A histidine on a strand of bacterial beta-methylmalyl-CoA dehydratase offers its backbone for pairing, and a 74-residue minibinder is modelled with one of its own strands laid against it. All structures and binding effects described here come from calculation, not experiment.

The target sequence is METPLRYGNCFEDFQPGQVFRHATPRTVTDGDSAVYTALTGTRILCHSSEMAARQLGYAGRPLDDLLVFNIAFGKTVPDISLNAVANLGYADVRFLAPVYAGDTLSAESTVIGVKENASSPSGVVYVLSVCRNQHGACVLSWVRWVMVRKRDADAPAPVALVPKLPLAVAPGQLVAAPSIRTADALETWCRASGSRRLWGDFIAGQRIDHPCGMTIEEADHMSATRLYQNNARVHFDAIHMRDSATARRLVYGGHVISVCRALSHDGLENVLSVLAINGGRHVAPTVAGDTLYACSEVMERLTLPQRQDVGALRLRLLGLKNVAPADVDVLGGADGKQYHPAVVLDLDYTVAVPASSLAGR

The starting binder is MSEEELDLVKKYSDIVKIEDGFLKYRGQFYEAFSDDKLVDVASWLLEENPDENPNVREVIRILIKDLRERIRRR

A model of the two together, with the target as the first chain:
């Protein structure tokens, strides 16, 4: 009798220090950017206009940061989370270098923690993942953790190791984009973006209600997840989901992030790039037919060491389904307060924005 | 589930509940599409939150008990 094909790892397969070199490196293309824009509506200027990107000092038009993140994440799924009970969290996501069409992306993950559960045949695995281009340069790194069941309930557990993770990427660890160097270049940038709202014009505690919504179609969210090469069955397989309690395919959480970030453009038109994702709560599932809206809160306005041409904003991005943010007074989720029922996402992330220190010259 | 247990579950359902195959806990949902996977996640929540409100912890235990009874009957 032939041995059936088995894929993915179980809890006892993970050891601290183990490295997974994930299969299927990917050459990214301008077509990937075009499809991502069509599916998400992203309008970030340096991902939309090669002229604007080159004016900042990029070598061309870089891919959207969250497109790169979703592609890199998808490469880890077969080795890390194919057999997961649950995805539990992510942290310390660092955007380290731009990615251009023609780049070949590969990923590897290192087990940085394991902890067996006391009352079930499962455990939690922590990995640090790194995405590299064809030159070996790290373009992205992140930590995530998943619950995975044991294949053999009696398998001995590795010695427990739980990593200490930062609440946020510190300003000194952020890698800011090339920047606008002159008042003339800043004026040209603001004409192209349609906004003069710069880093200094935001204040901590400020709420920005983004006015537009986007309805998620079934084919669109599945196409986005295939674009990312994330093969988790809950997004694709209607037969697999038919007998589940929901009876619905679920929109991939990384695509919820991407759509909500695209919706956040109105009021944040001068964002240069994403510098970090500090973490996120996925508050409720999203399915086809839901209309997503977004709201942003400025958590912190951050200076970057030895930079006066660009600053960072730490933002809370709240995703809502089927309710516009202007119709909601209290969103919740802070200080132990319950989220409003419409909330689907609460993302903590950091972006680069040009500073107005050049405007007077 | 007893009437007393059901009342407690309803009282704290804004903090923790199982709804449509999802365990929700303090603003996070966990996709676990079988009762045994839900048991795993709920048990982990107890282990990771020893300082949680004792009544919320008791609701989690009630939910685990109910899930285990459903598994046994299937």
């Amino acid at each position: 009798m032939e041995t059936p094909l088995r894929y993915g790892n179980c809890f006892e397969d993970f050891q601290p220090g183990q490295v997974f070199r994930h299969a299927t490196p990917r050459t990214v293309t301008d077509g990937d950017s075009a499809v991502y824009t069509a599916l998400t509506g992203t309008r970030i200027l340096c991902h939309s206009s090669e002229m604007a990107a080159r004016q900042l000092g990029y070598a061309g038009r870089p891919l959207d940061d969250l497109l790169v993140f979703n592609i890199a994440f998808g490469k880890t799924v077969p080795d890390i989370s194919l057999n997961a009970v649950a995805n539990l969290g992510y942290a310390d996501v660092r955007f380290l270098a731009p990615v251009y069409a023609g780049d070949t992306l590969s990923a590897e993950s290192t087990v940085i923690g394991v902890k067996e559960n006391a009352s079930s045949p499962s455990g939690v695995v922590y990995v640090l993942s790194v995405c590299r281009n064809q030159h070996g340069a790290c373009v992205l790194s992140w930590v995530r953790w998943v619950m995975v069941r044991k294949r053999d309930a009696d398998a001995p557990a590795p010695v427990a190791l739980v990593p200490k993770l930062p609440l946020a990427v510190a300003p000194g660890q952020l890698v800011a984009a090339p920047s606008i160097r002159t008042a003339d270049a800043l004026e040209t940038w603001c004409r192209a973006s349609g906004s003069r709202r710069l880093w200094g014009d935001f204040i901590a505690g400020q709420r920005i209600d983004h006015p537009c919504g986007m309805t998620i179609e079934e084919a669109d969210h599945m196409s986005a997840t295939r674009l990312y090469q994330n093969n988790a069955r809950v997004h694709f397989d209607a037969i697999h989901m038919r007998d589940s309690a929901t009876a619905r395919r679920l929109v991939y959480g990384g695509h919820v992030i991407s759509v909500c970030r695209a919706l956040s453009h109105d009021g944040l038109e001068n964002v240069l790039s994403v510098l970090a994702i500090n973490g996120g709560r996925h508050v409720a599932p999203t399915v086809a037919g839901d209309t997503l809206y977004a709201c942003s809160e400025v958590m912190e306005r951050l200076t970057l060491p030895q930079r006066q041409d660009v600053g960072a904003l730490r933002l809370r991005l709240l995703g809502l389904k089927n309710v516009a943010p202007a119709d909601v007074d209290v969103l919740g989720g802070a200080d132990g307060k319950q989220y409003h029922p419409a909330v689907v996402l609460d993302l903590d992330y950091t972006v680069a924005v040009p500073a107005s220190s050049l405007a007077g010259r | 589930m007893s009437e007393e247990e059901l009342d407690l579950v309803k009282k704290y359902s804004d903090i923790v509940k199982i709804e449509d195959g999802f365990l929700k806990y303090r603003g996070q949902f966990y996709e676990a599409f079988s009762d045994d996977k839900l048991v795993d996640v709920a048990s982990w929540l107890l282990e990771e939150n020893p300082d949680e409100n004792p009544n919320v912890r008791e609701v989690i235990r009630i939910l685990i008990k109910d899930l285990r009874e459903r598994i046994r009957r299937r």

On the binder's third strand, Phe29 pairs backbone to backbone with that histidine, target His282, and rests against the target's Val283, Ala284 and Pro285. The binder's second helix covers a neighboring patch, where its Trp44 lies among target Leu88, Asn117, Val124 and Met147. On the same helix, Asp36 and Asp40 form salt bridges with target Arg149, and Glu48 forms one with target Lys115.

The first design has asparagine in place of Lys37 and serine in place of Trp44, and predicted affinity falls sharply. Asn37 keeps the lysine's contact with target Val85 and adds hydrogen bonds to that residue's backbone and to target Arg149. Ser44, however, only grazes the surface the tryptophan covered, and the binder shifts. Losing the large nonpolar ring is the likely cause, though the substitutions are not tested separately.

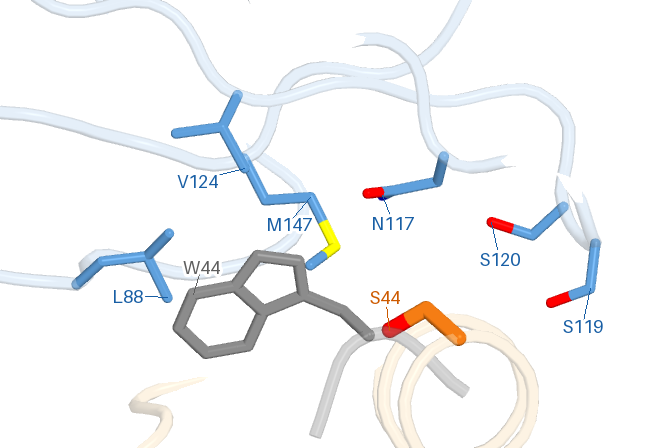
Serine (orange) in place of Trp44 (gray), with target Leu88, Asn117, Val124 and Met147 among the residues in blue. Only one of the repeated predictions is pictured each time, with dashes for its possible hydrogen bonds; only those that persist from model to model count as bonds in the text.

With glutamate in place of Asp36, predicted affinity rises. The residue keeps its backbone hydrogen bond to target Arg149 but loses the salt bridge, so the contacts do not explain the gain. This becomes the best design so far, and Glu36 is carried forward.

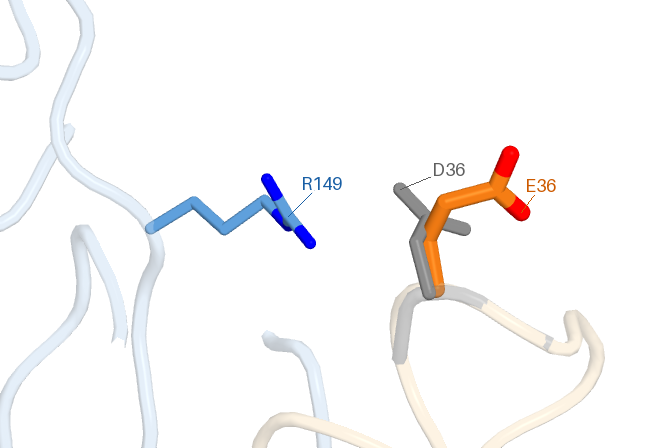
Glutamate in place of Asp36, beside target Arg149.

Alanine in place of Gly21, together with serine in place of Gln28, is strongly disfavored by the calculation. Beforehand, Gly21 sits in a loop brushing target Ala245, and Gln28 hydrogen bonds to the backbone of target His282. Afterward, the binder cannot be placed reliably. Serine may be too short for that bond, or the loop may need glycine's flexibility.

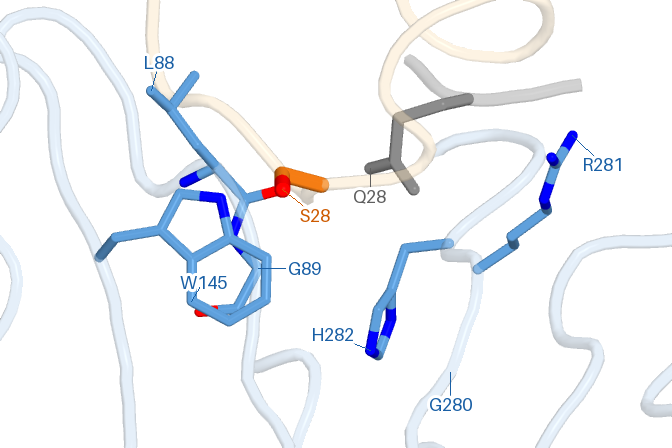
Serine in place of Gln28, laid onto the earlier design's pose near target Gly280, Arg281 and His282.

Arginine in place of Lys24 and tyrosine in place of Phe33 together lower predicted affinity. On the second strand, Arg24 turns a slight contact into a hydrogen bond with the backbone of target Val283. In a loop, Tyr33 stays against target Val234 and Met241 and bonds to target His240, but leaves target Leu250. New hydrogen bonds need not pay, since polar groups must give up water to form them.

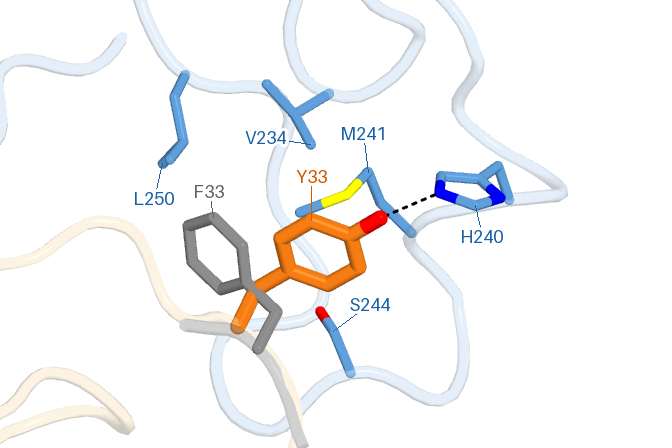
Tyrosine in place of Phe33, with target Val234, His240, Met241 and Leu250.

A design with tryptophan in place of Phe22 and phenylalanine in place of Glu31 leaves predicted affinity about the same. Trp22 retains target Thr246 and Pro285 but loses Leu250. Phe31 spreads from target Leu250 onto Val234 and Met241, while the binder's Phe33 moves off all three toward target His240. One ring seems simply to take over another's patch, and neither substitution is kept.

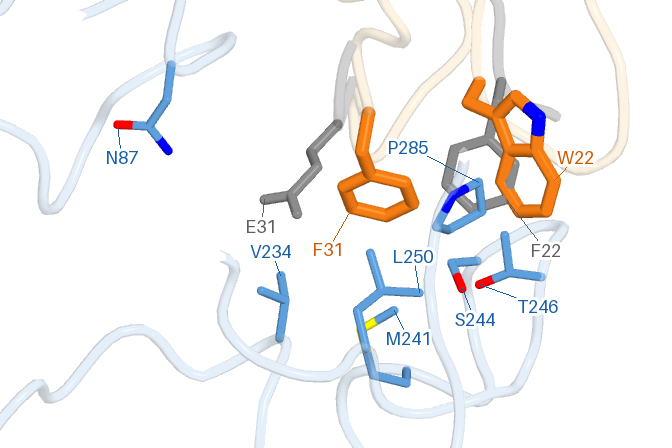
Phenylalanine in place of Glu31 and tryptophan in place of Phe22, with target Val234, Met241, Thr246, Leu250 and Pro285.

Predicted affinity falls steeply with glutamine in place of Glu48. The salt bridge to target Lys115 disappears, and Gln48 finds no lasting partner. The binder's Gln28 and Glu31 also lose their contacts with target His282 and Leu250, respectively. Because glutamine is nearly the same size as glutamate, the negative charge is probably what matters.

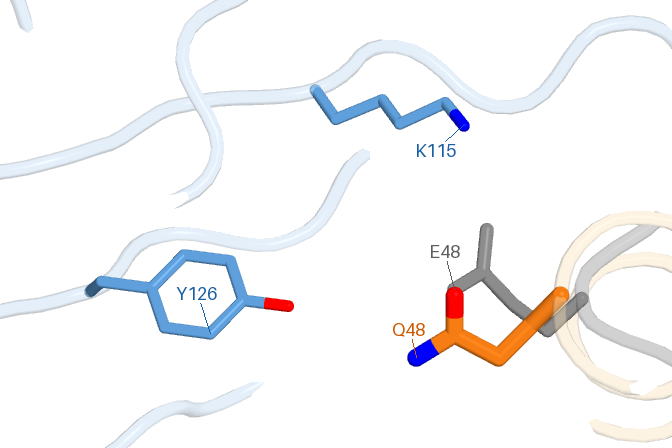
Glutamine in place of Glu48, near target Lys115 and Tyr126.

The calculation strongly disfavors tryptophan in place of Gly27. This loop glycine lightly touches target Arg281, His282, Val283 and Tyr339, and the variant has no dependable bound arrangement. There may be no room for a large ring, or the turn may need a backbone shape that suits glycine.

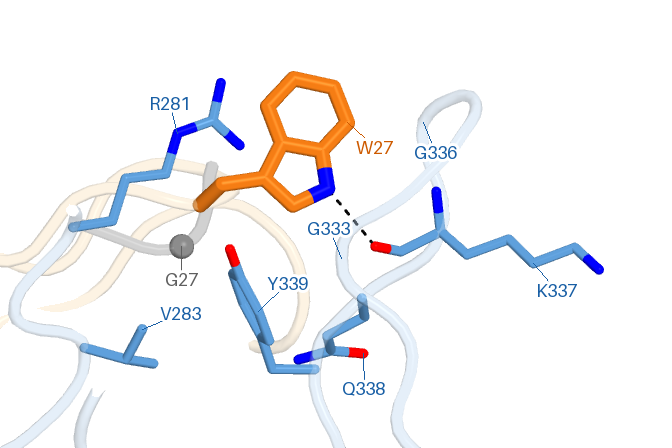
Tryptophan in place of Gly27, with target Arg281, Val283, Gln338 and Tyr339.

With tryptophan in place of Lys24, predicted affinity falls. Lysine only skims target Val283 and Ala284, and tryptophan does little more, also brushing target Pro285. The contacts give no clear reason, although the large ring evidently finds no pocket.

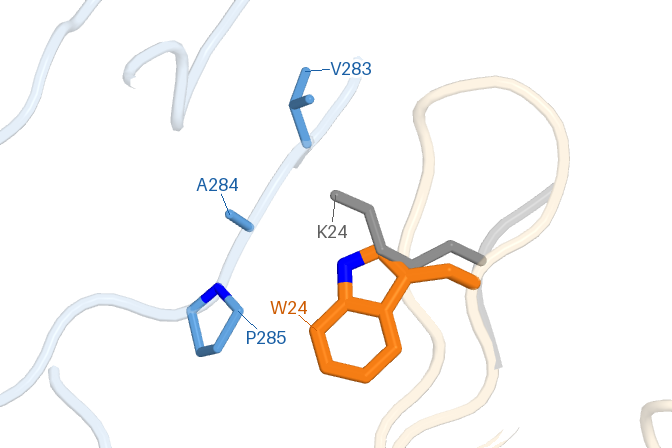
Tryptophan in place of Lys24, beside target Val283, Ala284 and Pro285.

Methionine in place of Phe29, combined with aspartate in place of Phe33, is favored by the calculation. Met29 preserves the backbone pairing with target His282 and still lies on target Val283, Ala284 and Pro285, though it no longer packs against the histidine. Asp33 gives up the ring's nonpolar packing, and the binder's Gln28 loses its hydrogen bond. These losses do not account for the improvement, and neither substitution can be credited alone. Both enter the best design so far.

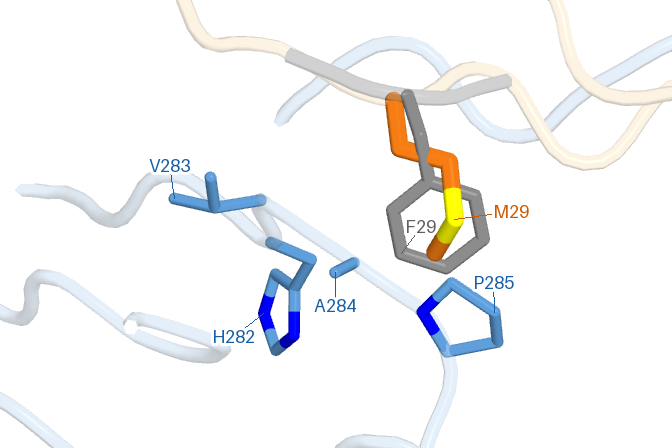
Methionine in place of Phe29, along target His282, Val283, Ala284 and Pro285.

Isoleucine in place of Ser34 makes no appreciable difference to predicted affinity. Neither side chain holds a contact with the target from this loop position, and serine stays.

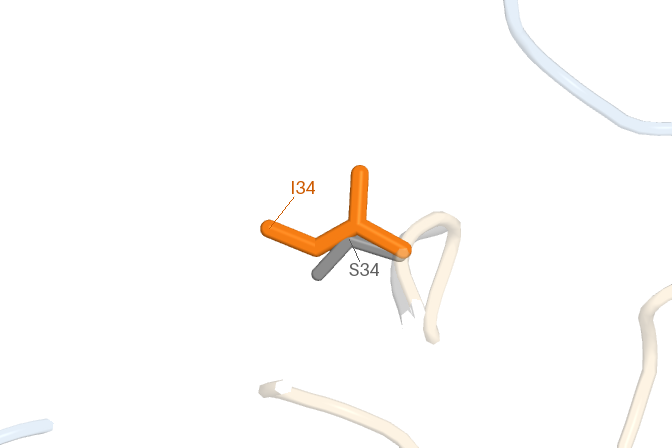
Isoleucine in place of Ser34, with no target residue near enough to draw.

Predicted affinity rises with glutamine in place of Glu47. From the second helix, glutamate touches target Asn117 and hydrogen bonds to target Ala118 and Ser119. Glutamine bonds instead to the backbones of target Glu116 and Ala118. Its amide can both donate and accept hydrogen bonds, which may suit this stretch better. Meanwhile the binder's Asp40 gains contacts with target Val85, Asn117 and Ser122, and its Val41 leaves target Met147. Gln47 is carried forward.

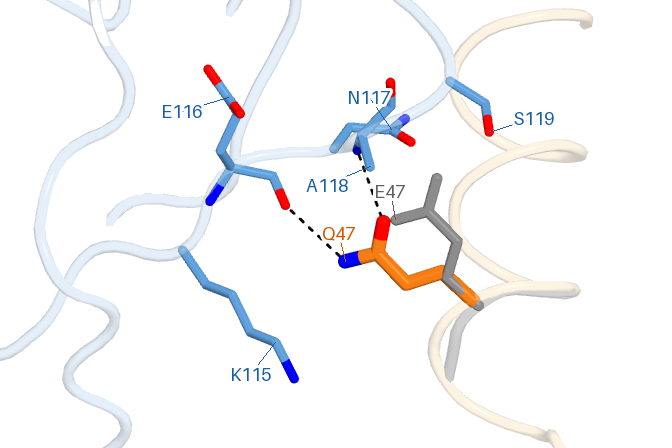
Glutamine in place of Glu47, beside the target stretch from Lys115 to Ser119.

The calculation disfavors alanine in place of Lys24 paired with leucine in place of Ser43. Ala24 loses the lysine's faint contacts, while Leu43, on the second helix, presses against target Ser119, which serine only grazed. The binder's Met29 gains packing with target His282, but its Phe22 leaves target Thr246 and Leu250, and its Asp40 leaves target Val85. Those losses may outweigh the gains, and either substitution could be responsible.

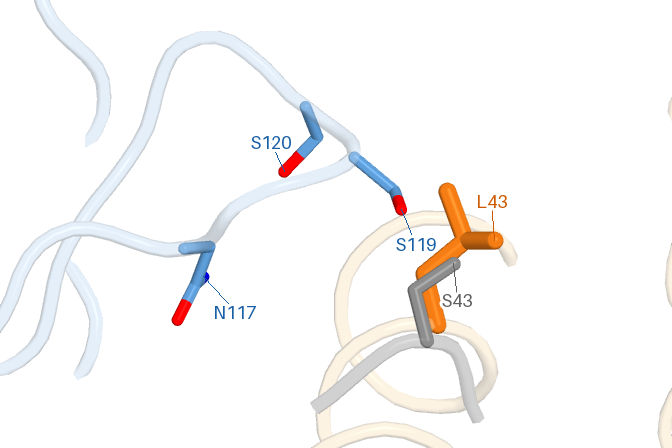
Leucine in place of Ser43, near target Asn117, Ser119 and Ser120.

With glutamine in place of Arg26, predicted affinity holds roughly steady. This loop residue bonds to target Arg281 through its own backbone in both designs, which probably explains the tolerance. Arginine is retained.

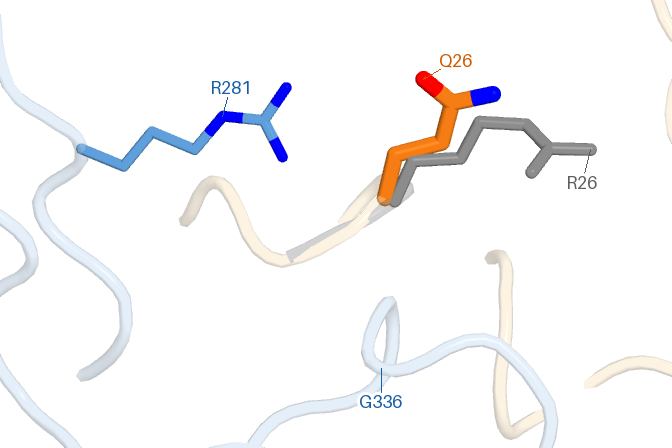
Glutamine in place of Arg26, with target Arg281 and Gly336.

Aspartate in place of Ala32 is heavily disfavored by the calculation. The loop alanine lightly touches target Val85 and Ala86, and aspartate brushes only Val85. So small a change in contacts explains little, but holding a charge beside a nonpolar side chain may be costly.

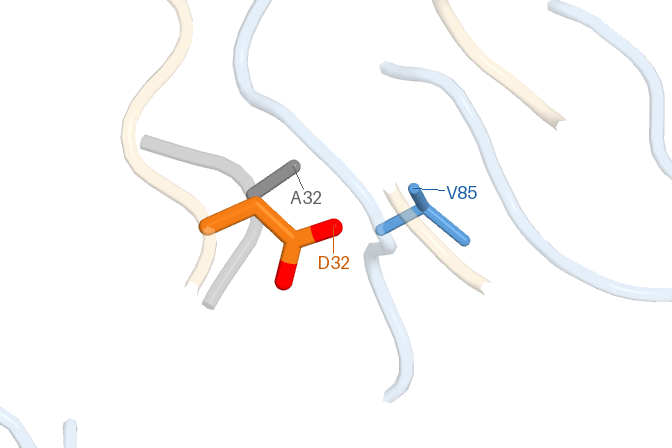
Aspartate in place of Ala32, beside target Val85.

The best design overall therefore carries Met29, Asp33, Glu36 and Gln47. Its predicted affinity is far above that of the starting binder, and its interface is modelled with confidence.

Its sequence is MSEEELDLVKKYSDIVKIEDGFLKYRGQMYEADSDEKLVDVASWLLQENPDENPNVREVIRILIKDLRERIRRR

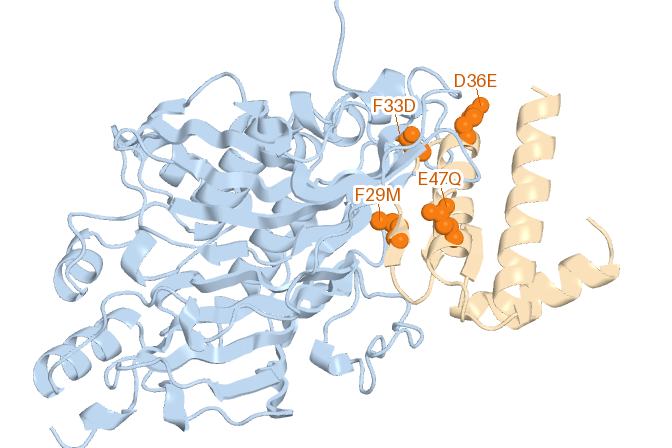
The final complex, with the target pale blue, the binder pale orange and the side chains that differ from the start as orange spheres.

Against this target, the predictions favor a binder that holds two patches. On the strand side, binder position 29 pairs with the backbone of target His282 and lays a nonpolar side chain over target Val283 to Pro285, while an aromatic ring at position 22 covers target Thr246 and Pro285. On the helix side, they favor a negative charge at position 48 for target Lys115, a neutral amide at 47 for the target backbone, glutamate over aspartate at 36, and probably a large ring at 44. The binder's Asp40 supplies the salt bridge to target Arg149, though it is never varied.

The predictions argue against bulk at binder position 27, aspartate at 32, tryptophan at 24, and the pairing of alanine at 21 with serine at 28. Positions 26 and 34 tolerate the substitutions tried. Extra contacts alone are a poor guide here, since some designs add hydrogen bonds and lose predicted affinity, while others shed contacts and gain it.